Biochemist: The target is a rhodanese domain-containing protein from a Flavobacteriales bacterium.

Target sequence: MEISAQTLKDYILKGKNFQLIDIRENYEFEAYNIGGINIPMDEVMTNLHLLDFKKPIVFCCTEGLKSKALINILNRKIENSTLYSLKGGIMNYYEEFEI

Starting antibody Fv: VH: EVQLVESGGGLIQPGGSLRLSCVVSGFPIRDAIMSWIRQAPGKGLEWVSVIISESVTDYADSVKGRFTISRDSSQNTLYLQMNSLRAEDTAVYYCARVYDDGSAWGQGTLVTVSS VL: DIQMTQSPSPLSASVGDRVTITCQASQDVSDDLNWYQQKPGKAPKLLIHDGSKLAAGVPSRFSGSGSGTDFTFTISSLQPEDIATYYCQQQRYFPWTFGGGTKVEIK

Backbone model:
């Protein structure tokens, strides 16, 4: 499933119970981010223990393409999860709310 | 200009192995989501595999455990290692950039698995 | 696995006709549906993504609509170069699955 930048902003502002996972490289996350936990894409499969599949998880990357593909792969491996990809990624979120 | 050029297809006996290559130009493969899709002669399209990153891949159930997708970002090349080939693997194999509104497919390479 | 059912197949029409192809998914795929054109001996070409969005460089006579389980692909005025087989494909769940194809022919 995809989630819009506006919906994600509302989740953050209202303190909704969810995880935000940024799958970009650490140097990209350190340069700027919208919060959450940074787990670079190549480390996701070896760090599944950091994910709480009992609550909604929003994955984000630069443009939203890799995070969309990632949730499709995870949906085959993890039953009964609620996984979202940030539509348009961090770049779209920045353009909508930080400019 | 985006180009995807597959190679490595051919005639192989059942149980054999082949490695397909897809040389990419026009974009860095490390930034793309890449896939293999196949088409048996006279039939429709079947998804085979996807690679998002070096450690994040997936496969159709019919090829899982026999095929391995990989890439070499320094050579801008996608690979499909095909082992334990079966007659039902006979198809034209396409590499493609996916999840993109300007996505492109190569022209394909024919793999024939026959005695 | 999600079954994709296309109709009609095949389809014959005249140049200038409006052509309509439907695609039904066995489960809700939201708007994660693509349409491809494949000419004989050629690779598939993406025409429509996300149910209704025109891919880069694709002529505006091609369009898509629908969401959920029922999707429609339309060629507003059939041209001779549109002779091809058209496939729908859902991109919401792995394994990605394709429709059986609709071969469009000129009368």
């Amino acid at each position: 499933m995809e989630i819009s930048a506006q919906t994600l902003k509302d989740y953050i502002l209202k303190g909704k119970n969810f995880q935000l996972i940024d799958i970009r490289e650490n140097y990209e996350f350190e340069a700027y981010n919208i919060g959450g936990i940074n787990i670079p894409m190549d480390e996701v499969m070896t760090n599944l223990h950091l994910l709480d599949f009992k609550k909604p998880i929003v994955f984000c990357c630069t443009e939203g393409l890799k995070s969309k593909a990632l949730i499709n792969i995870l949906n085959r491996k993890i039953e009964n999860s609620t996984l979202y990809s940030l539509k348009g990624g961090i770049m779209n979120y920045y353009e909508e709310f930080e400019i | 200009e985006v180009q995807l050029v597959e190679s490595g297809g051919g005639l192989i006996q059942p149980g054999g192995s082949l490695r397909l290559s897809c040389v990419v130009s026009g974009f860095p493969i490390r930034d793309a989501i890449m896939s293999w899709i196949r088409q048996a002669p006279g039939k429709g399209l079947e998804w085979v595999s996807v690679i998002i990153s070096e450690s994040v891949t997936d496969y159709a159930d019919s090829v899982k455990g026999r095929f391995t997708i990989s890439r070499d970002s320094s050579q801008n090349t996608l690979y499909l290692q095909m082992n334990s080939l079966r007659a039902e693997d006979t198809a034209v194999y396409y590499c493609a950039r996916v999840y993109d509104d300007g996505s492109a497919w190569g022209q394909g390479t024919l793999v024939t698995v026959s005695s | 696995d999600i079954q994709m059912t296309q109709s009609p197949s095949p389809l014959s029409a005249s140049v200038g006709d409006r052509v309509t192809i439907t695609c039904q998914a066995s489960q809700d795929v939201s708007d994660d549906l693509n349409w491809y054109q494949q000419k004989p001996g050629k690779a598939p070409k993406l025409l429509i993504h996300d149910g209704s969005k025109l891919a880069a460089g694709v002529p505006s006579r091609f369009s898509g609509s629908g969401s959920g389980t029922d999707f429609t692909f339309t060629i507003s005025s059939l041209q001779p170069e549109d002779i091809a087989t058209y496939y729908c494909q859902q991109q919401r769940y792995f394994p990605w699955t394709f429709g059986g194809g609709t071969k469009v022919e000129i009368k």

Structural biologist: Every structure and outcome here is a computed prediction, untested by experiment.

Biochemist: Numbering each chain sequentially, what does VH p.Asp31Thr + p.Val56Trp do?

Structural biologist: Predicted binding is weaker than for the start. VH Val56 rests on target Met41, whereas tryptophan reaches Val44, Met45, Leu70, Ile73 and Leu74. VH Thr31 gains contact with target Glu25 and a backbone hydrogen bond to Lys66. But the pose shifts, and VH Arg30 and Ile52 lose target Lys66, perhaps offsetting those gains.

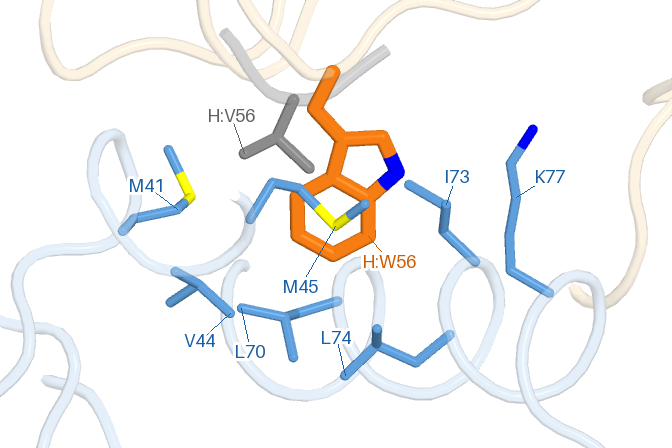
VH p.Val56Trp near target Met41, Met45, Leu70 and Ile73, with the old side chain gray, the new one orange and target residues blue. In every panel, a dashed line is a polar contact in that particular model; the description keeps to bonds found in a majority of the models.

Biochemist: What about VH p.Asp31Trp + VL p.Pro95Trp?

Structural biologist: Predicted binding is far weaker, and no reliable pose emerges. The original residues only graze target Lys66 and Arg76, respectively. Two bulky rings may not fit, and losing proline could reshape CDR-L3.

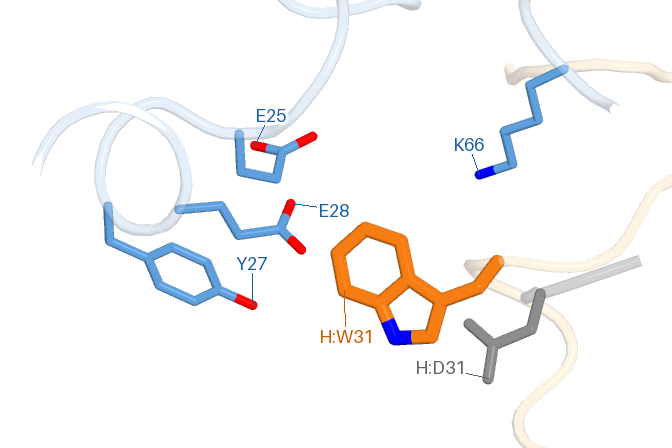
VH p.Asp31Trp near target Glu25, Tyr27 and Lys66.

Biochemist: And VH p.Ile33Thr + p.Tyr59His?

Structural biologist: Binding is predicted to be much weaker, with the antibody's placement uncertain. VH Ile33 lies against target Leu65 and Lys66, while the VH Tyr59 backbone bonds to target Arg76. Smaller, polar threonine may pack poorly, though either swap could be responsible.

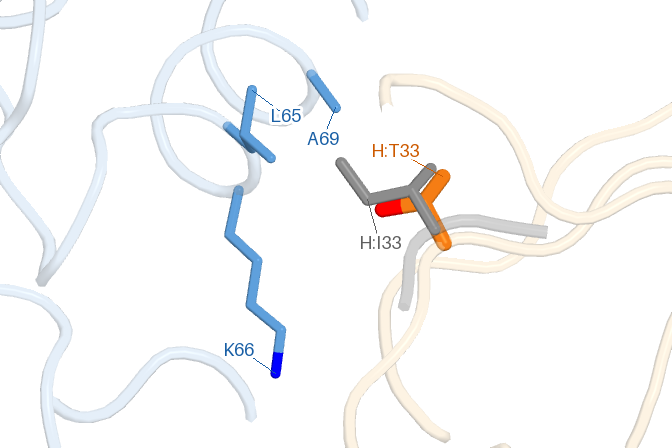
VH p.Ile33Thr near target Leu65, Lys66 and Ala69.

Biochemist: How does VH p.Val50Ile + p.Tyr59Asp fare?

Structural biologist: Predicted binding is stronger, making this the running best. VH 50 still just brushes target Ile73, and VH 59 keeps its backbone bond to target Arg76. VH Arg30 loses its bond to target Lys66, and VH Ile33 loses Leu65, so the contacts don't explain the gain.

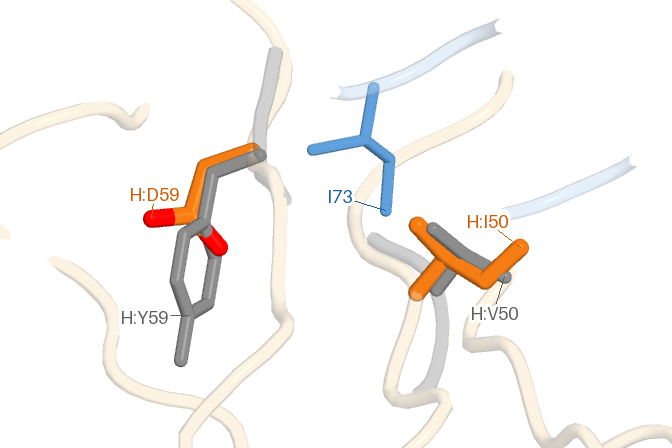
VH p.Tyr59Asp + p.Val50Ile with target Ile73.

Biochemist: From there, what about VH p.Glu54Asp + p.Asp59Tyr?

Structural biologist: Predicted binding is about level, so the running best stays. VH Asp54 adds a backbone bond to target Asp42 but, like glutamate, puts negative charge beside it. The restored VH Tyr59 still bonds to target Arg76 through its backbone, which may explain why either side chain serves.

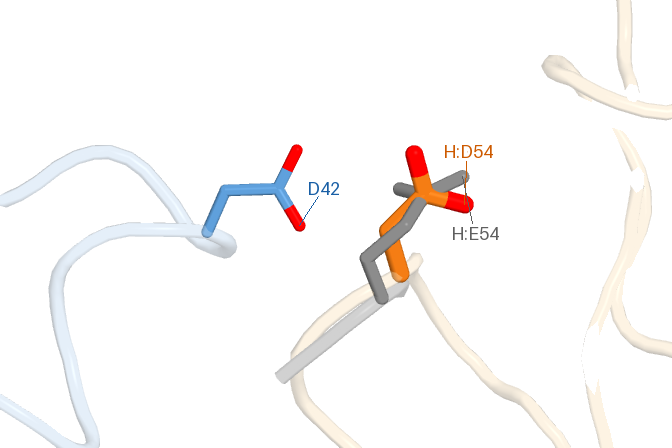
VH p.Glu54Asp beside target Asp42.

Biochemist: What happens with VH p.Ile52Phe + p.Asp58Tyr?

Structural biologist: The prediction is far weaker binding, without a dependable pose. In the running best, VH Ile52 nestles among target Met41, Lys66, Ala69 and Ile73, and VH Asp58 touches target Ile73 and forms a salt bridge with Arg76. Tyrosine removes that charge, and two rings may crowd the site.

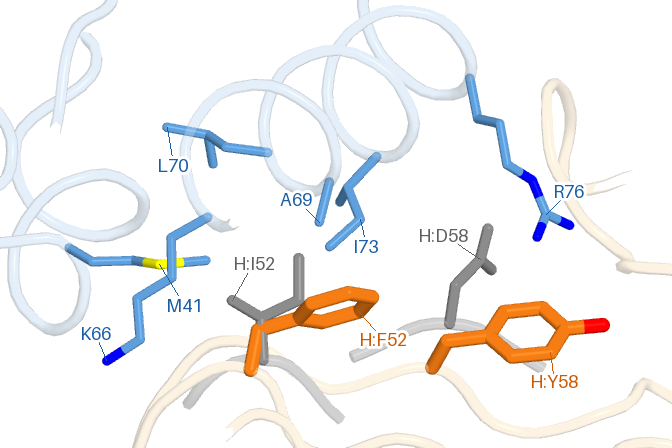
VH p.Ile52Phe + p.Asp58Tyr near target Met41, Ala69, Ile73 and Arg76.

Biochemist: And VH p.Ile52Leu + VL p.Arg92Gln?

Structural biologist: This pair strengthens predicted binding and is carried forward. VH Leu52 trades target Lys66 for Leu70 while keeping Met41, Ala69 and Ile73, a more uniformly nonpolar setting. VL Arg92 hardly reaches target Asn72, but glutamine makes a backbone bond to it, as VH Tyr99 loses its own bond there. Either swap could supply the benefit.

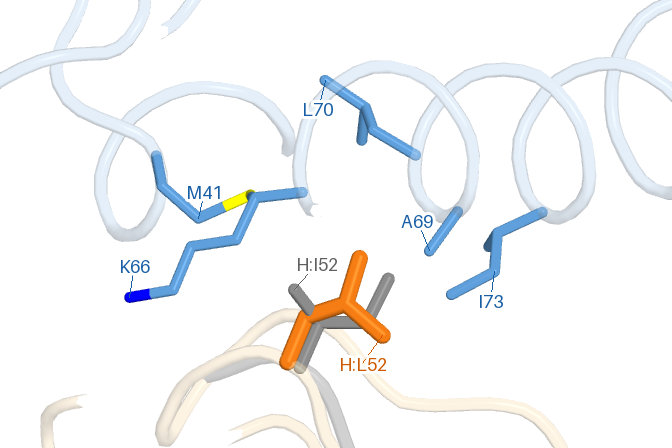
VH p.Ile52Leu among target Met41, Lys66, Ala69, Leu70 and Ile73.

Biochemist: Where does VH p.Val56Ser + p.Asp59Glu lead?

Structural biologist: To similar predicted binding, so neither is kept. VH Ser56 only skims target Met41, and VH Glu59 retains the backbone bond to target Arg76. VH 54 and 55 lose backbone bonds to target Asp42, perhaps balanced by new ties from VL Asp31 to target Lys87 and VL Phe94 to Ala69 and Asn72.

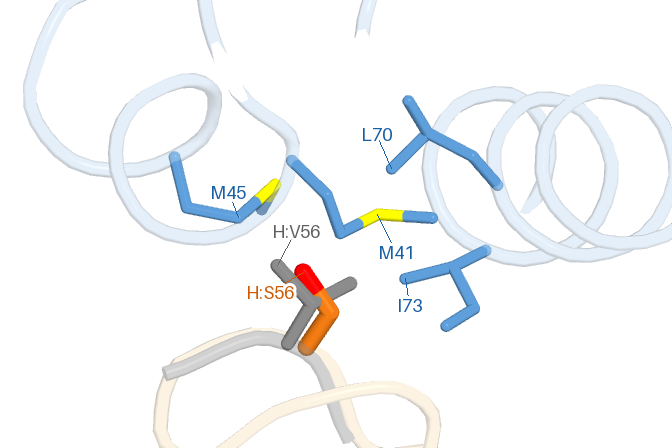
VH p.Val56Ser near target Met41, Met45, Leu70 and Ile73.

Biochemist: What does VH p.Tyr99Ser + VL p.Phe94Leu do?

Structural biologist: Stronger binding is predicted, and this becomes the running best. VH 99, in CDR-H3, gives up its packing on target Ala69. VL Leu94 loses phenylalanine's contact with target Arg76 but keeps Asn72 and Ile73, adding a backbone bond to Asn72. The repulsion between VH Glu54 and target Asp42 also disappears. Together, the smaller side chains may let the loops settle better.

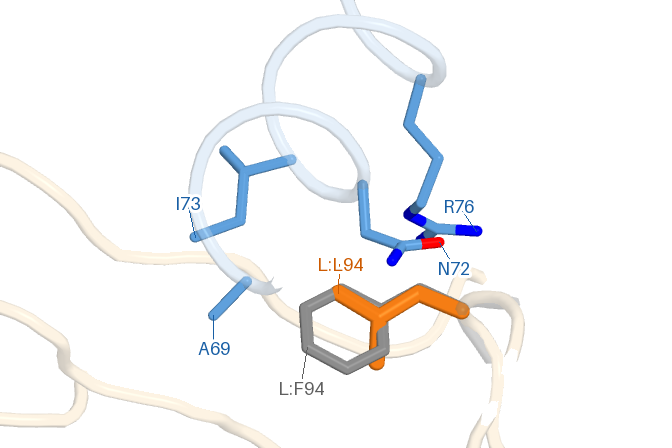
VL p.Phe94Leu near target Asn72, Ile73 and Arg76.

Biochemist: How about VH p.Ile50Arg + p.Val56Phe?

Structural biologist: Predicted binding becomes far weaker, and no pose is trustworthy. VH Ile50 sits at the edge of target Ile73, and VH Val56 on target Met41. Arginine may bring an unpaired charge to this nonpolar patch, and phenylalanine may crowd it.

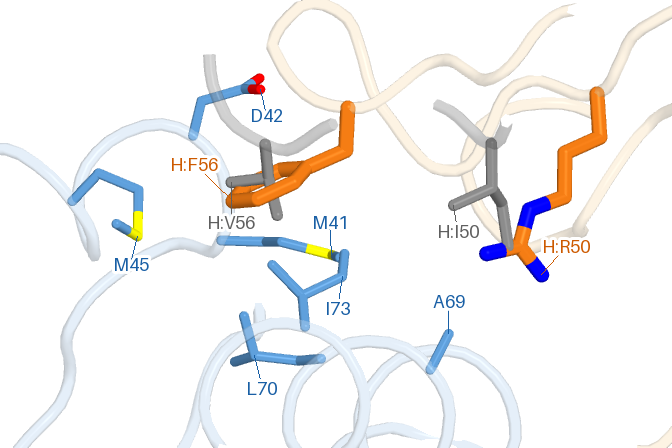
VH p.Val56Phe + p.Ile50Arg near target Met41, Leu70 and Ile73.

Biochemist: And VH p.Glu54Asp + VL p.Gln91Leu?

Structural biologist: There is little change in predicted binding, and neither is adopted. VH 54 keeps its backbone bond to target Asp42, and VL 91 remains on the fringe of target Lys68. Neither side chain seems to contribute much.

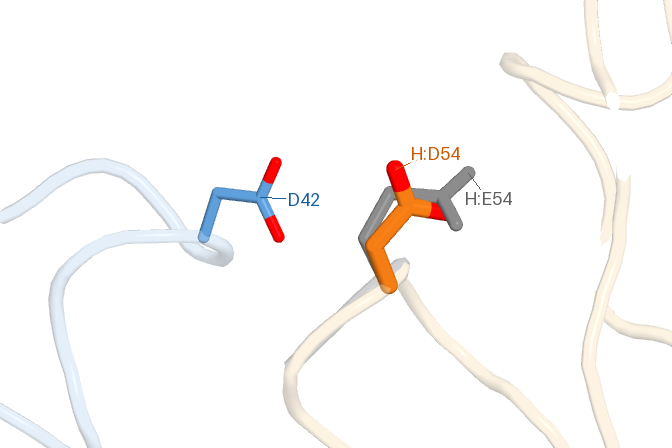
VH p.Glu54Asp beside target Asp42.

Biochemist: What comes of VH p.Glu54His + p.Ser55His?

Structural biologist: Predicted binding holds steady, as does the running best. Both positions keep their backbone bonds to target Asp42. VH His55 also bonds to its side chain and packs against it, but lacks serine's bond to the target backbone. This part of CDR-H2 apparently accepts different polar residues.

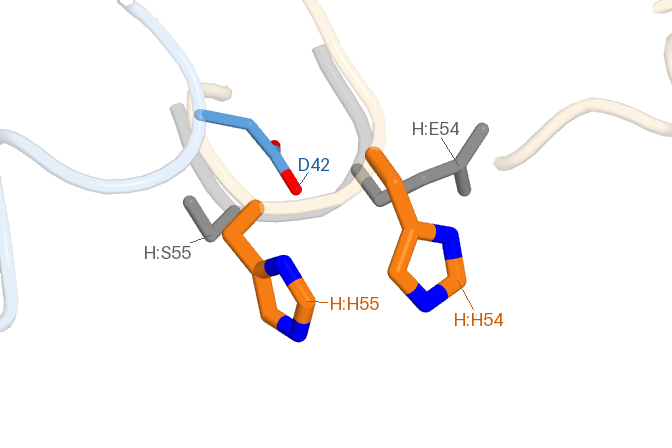
VH p.Ser55His + p.Glu54His beside target Asp42.

Biochemist: What about VL p.Tyr93Trp + p.Pro95Ala?

Structural biologist: That step weakens predicted binding. VL Tyr93 grazes target Asn72, whereas tryptophan lies against target Met1. VL 95 stays marginal to target Arg76. Losing proline may loosen the loop, but the contacts offer no clear cause.

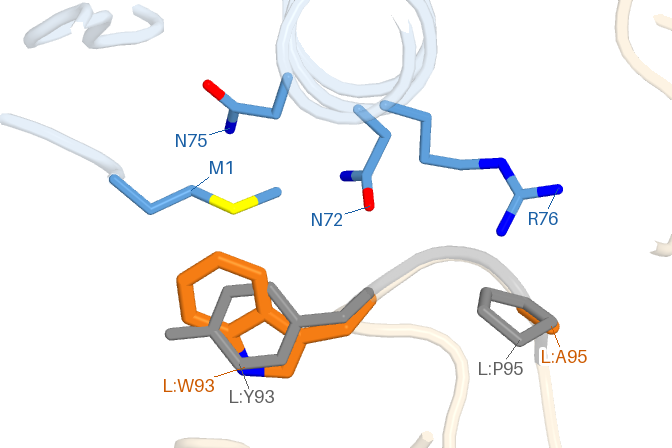
VL p.Tyr93Trp + p.Pro95Ala near target Met1, Asn72 and Arg76.

Biochemist: And VH p.Asp31Gln + p.Thr57Gly?

Structural biologist: Weaker binding is predicted. VH 31 still only brushes target Lys66, VH 57 loses a faint contact with target Lys77, and VH Ser53 stops packing on target Asp42. Glycine might make CDR-H2 too flexible, or the lost charge near Lys66 might matter.

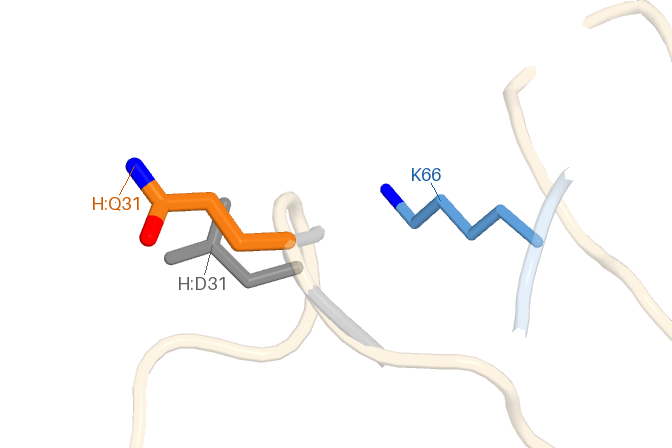
VH p.Asp31Gln beside target Lys66.

Biochemist: How does VH p.Val98Tyr + VL p.Tyr93Ser compare?

Structural biologist: It roughly matches the running best in predicted binding and isn't kept. VH Tyr98 packs on target Leu65, which valine scarcely reaches, and VL 93 remains peripheral. Possibly cancelling that gain, VL Gln92 and Leu94 lose bonds to target Lys68 and Asn72, respectively.

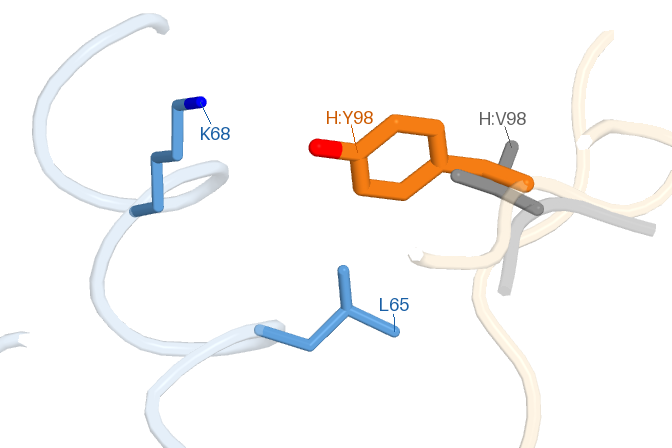
VH p.Val98Tyr near target Leu65 and Lys68.

Biochemist: What does VH p.Ile33Met + p.Ile50Tyr give?

Structural biologist: Much weaker predicted binding. VH Met33 loses isoleucine's packing on target Leu65 and Lys66. VH Tyr50 presses on target Ala69 and Ile73, but VL Leu94 loses its bond to target Asn72. The ring may disturb its neighbors, or position 33 may need isoleucine's shape.

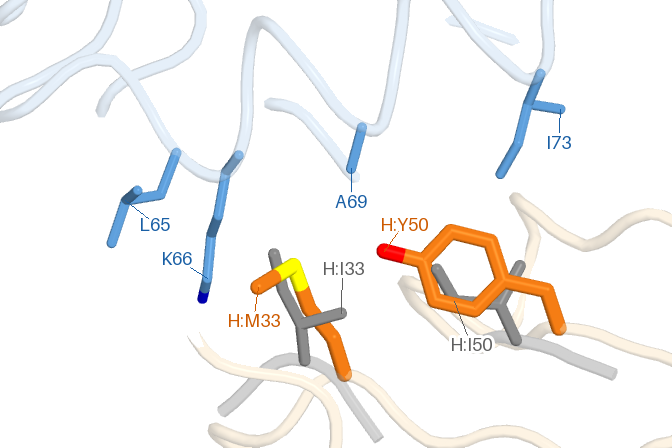
VH p.Ile33Met + p.Ile50Tyr near target Leu65, Lys66, Ala69 and Ile73.

Biochemist: And VH p.Val98Met + p.Ser99Gly?

Structural biologist: Predicted binding hardly moves, so the running best stands. Both positions go from grazing target Leu65 to making no consistent contact, suggesting this stretch of CDR-H3 carries little of the interface.

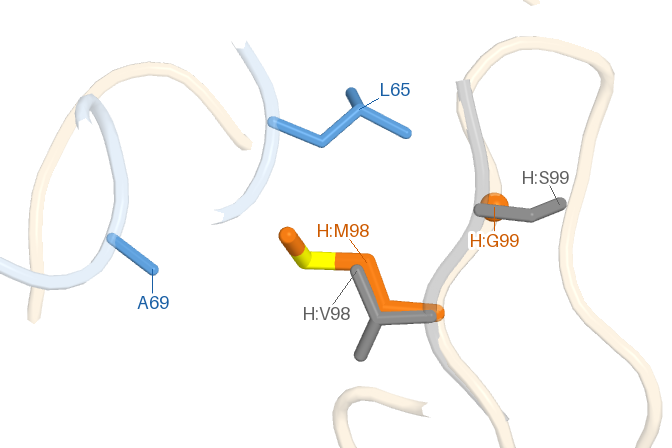
VH p.Val98Met + p.Ser99Gly near target Leu65 and Ala69.

Biochemist: What about VH p.Leu52Phe + p.Asp58Asn?

Structural biologist: Predicted binding is far weaker. VH Phe52 gains target Lys66 but loses Leu70 and Ile73. Neutral VH Asn58 forfeits the salt bridge to target Arg76, and VH Asp59 loses its backbone bond there. Both steps that introduce Phe52 also remove Asp58, so their effects can't be separated.

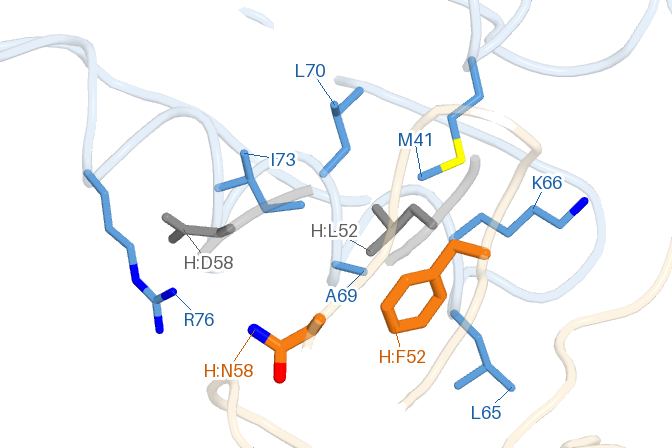
VH p.Leu52Phe + p.Asp58Asn near target Met41, Leu70, Ile73 and Arg76.

Biochemist: Which design is best overall?

Structural biologist: The one with VH p.Val50Ile + p.Ile52Leu + p.Tyr59Asp + p.Tyr99Ser and VL p.Arg92Gln + p.Phe94Leu. Its predicted binding is far stronger than the start's, and its interface is modelled confidently.

Final sequence: VH: EVQLVESGGGLIQPGGSLRLSCVVSGFPIRDAIMSWIRQAPGKGLEWVSIILSESVTDDADSVKGRFTISRDSSQNTLYLQMNSLRAEDTAVYYCARVSDDGSAWGQGTLVTVSS VL: DIQMTQSPSPLSASVGDRVTITCQASQDVSDDLNWYQQKPGKAPKLLIHDGSKLAAGVPSRFSGSGSGTDFTFTISSLQPEDIATYYCQQQQYLPWTFGGGTKVEIK

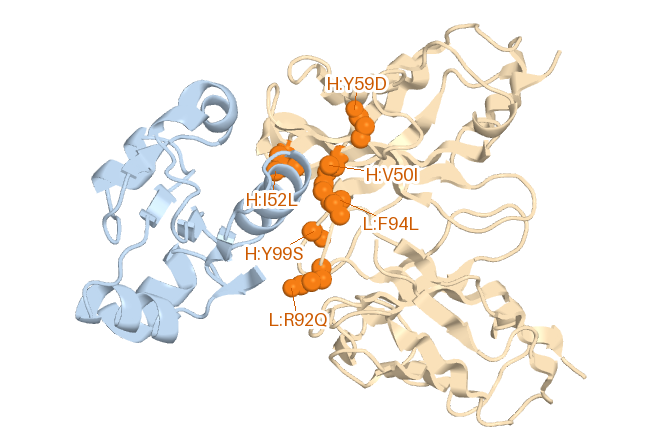
The final complex, with the target pale blue, the binder pale orange and side chains that differ from the start as orange spheres.

Biochemist: So what does this target want from a binder?

Structural biologist: The predictions favor aliphatic side chains on its nonpolar patch: VH Leu52 against target Met41, Ala69, Leu70 and Ile73, VH Ile33 on Leu65 and Lys66, and VL Leu94 on Asn72 and Ile73. Around these, they favor polar VH 53 to 55 bonding to target Asp42, acidic VH Asp58 and Asp61 pairing with Arg76, VL Asp32 and Gln92 meeting Lys68, and the VL 92 and 94 backbones bonding to Asn72. VH 54, 59 and 98 tolerate variety.

With the caveat that all swaps come in pairs, the predictions argue against bulky residues at VH 50, 52 and 56, and against replacing VH Asp31, Ile33, Asp58 or VL Pro95.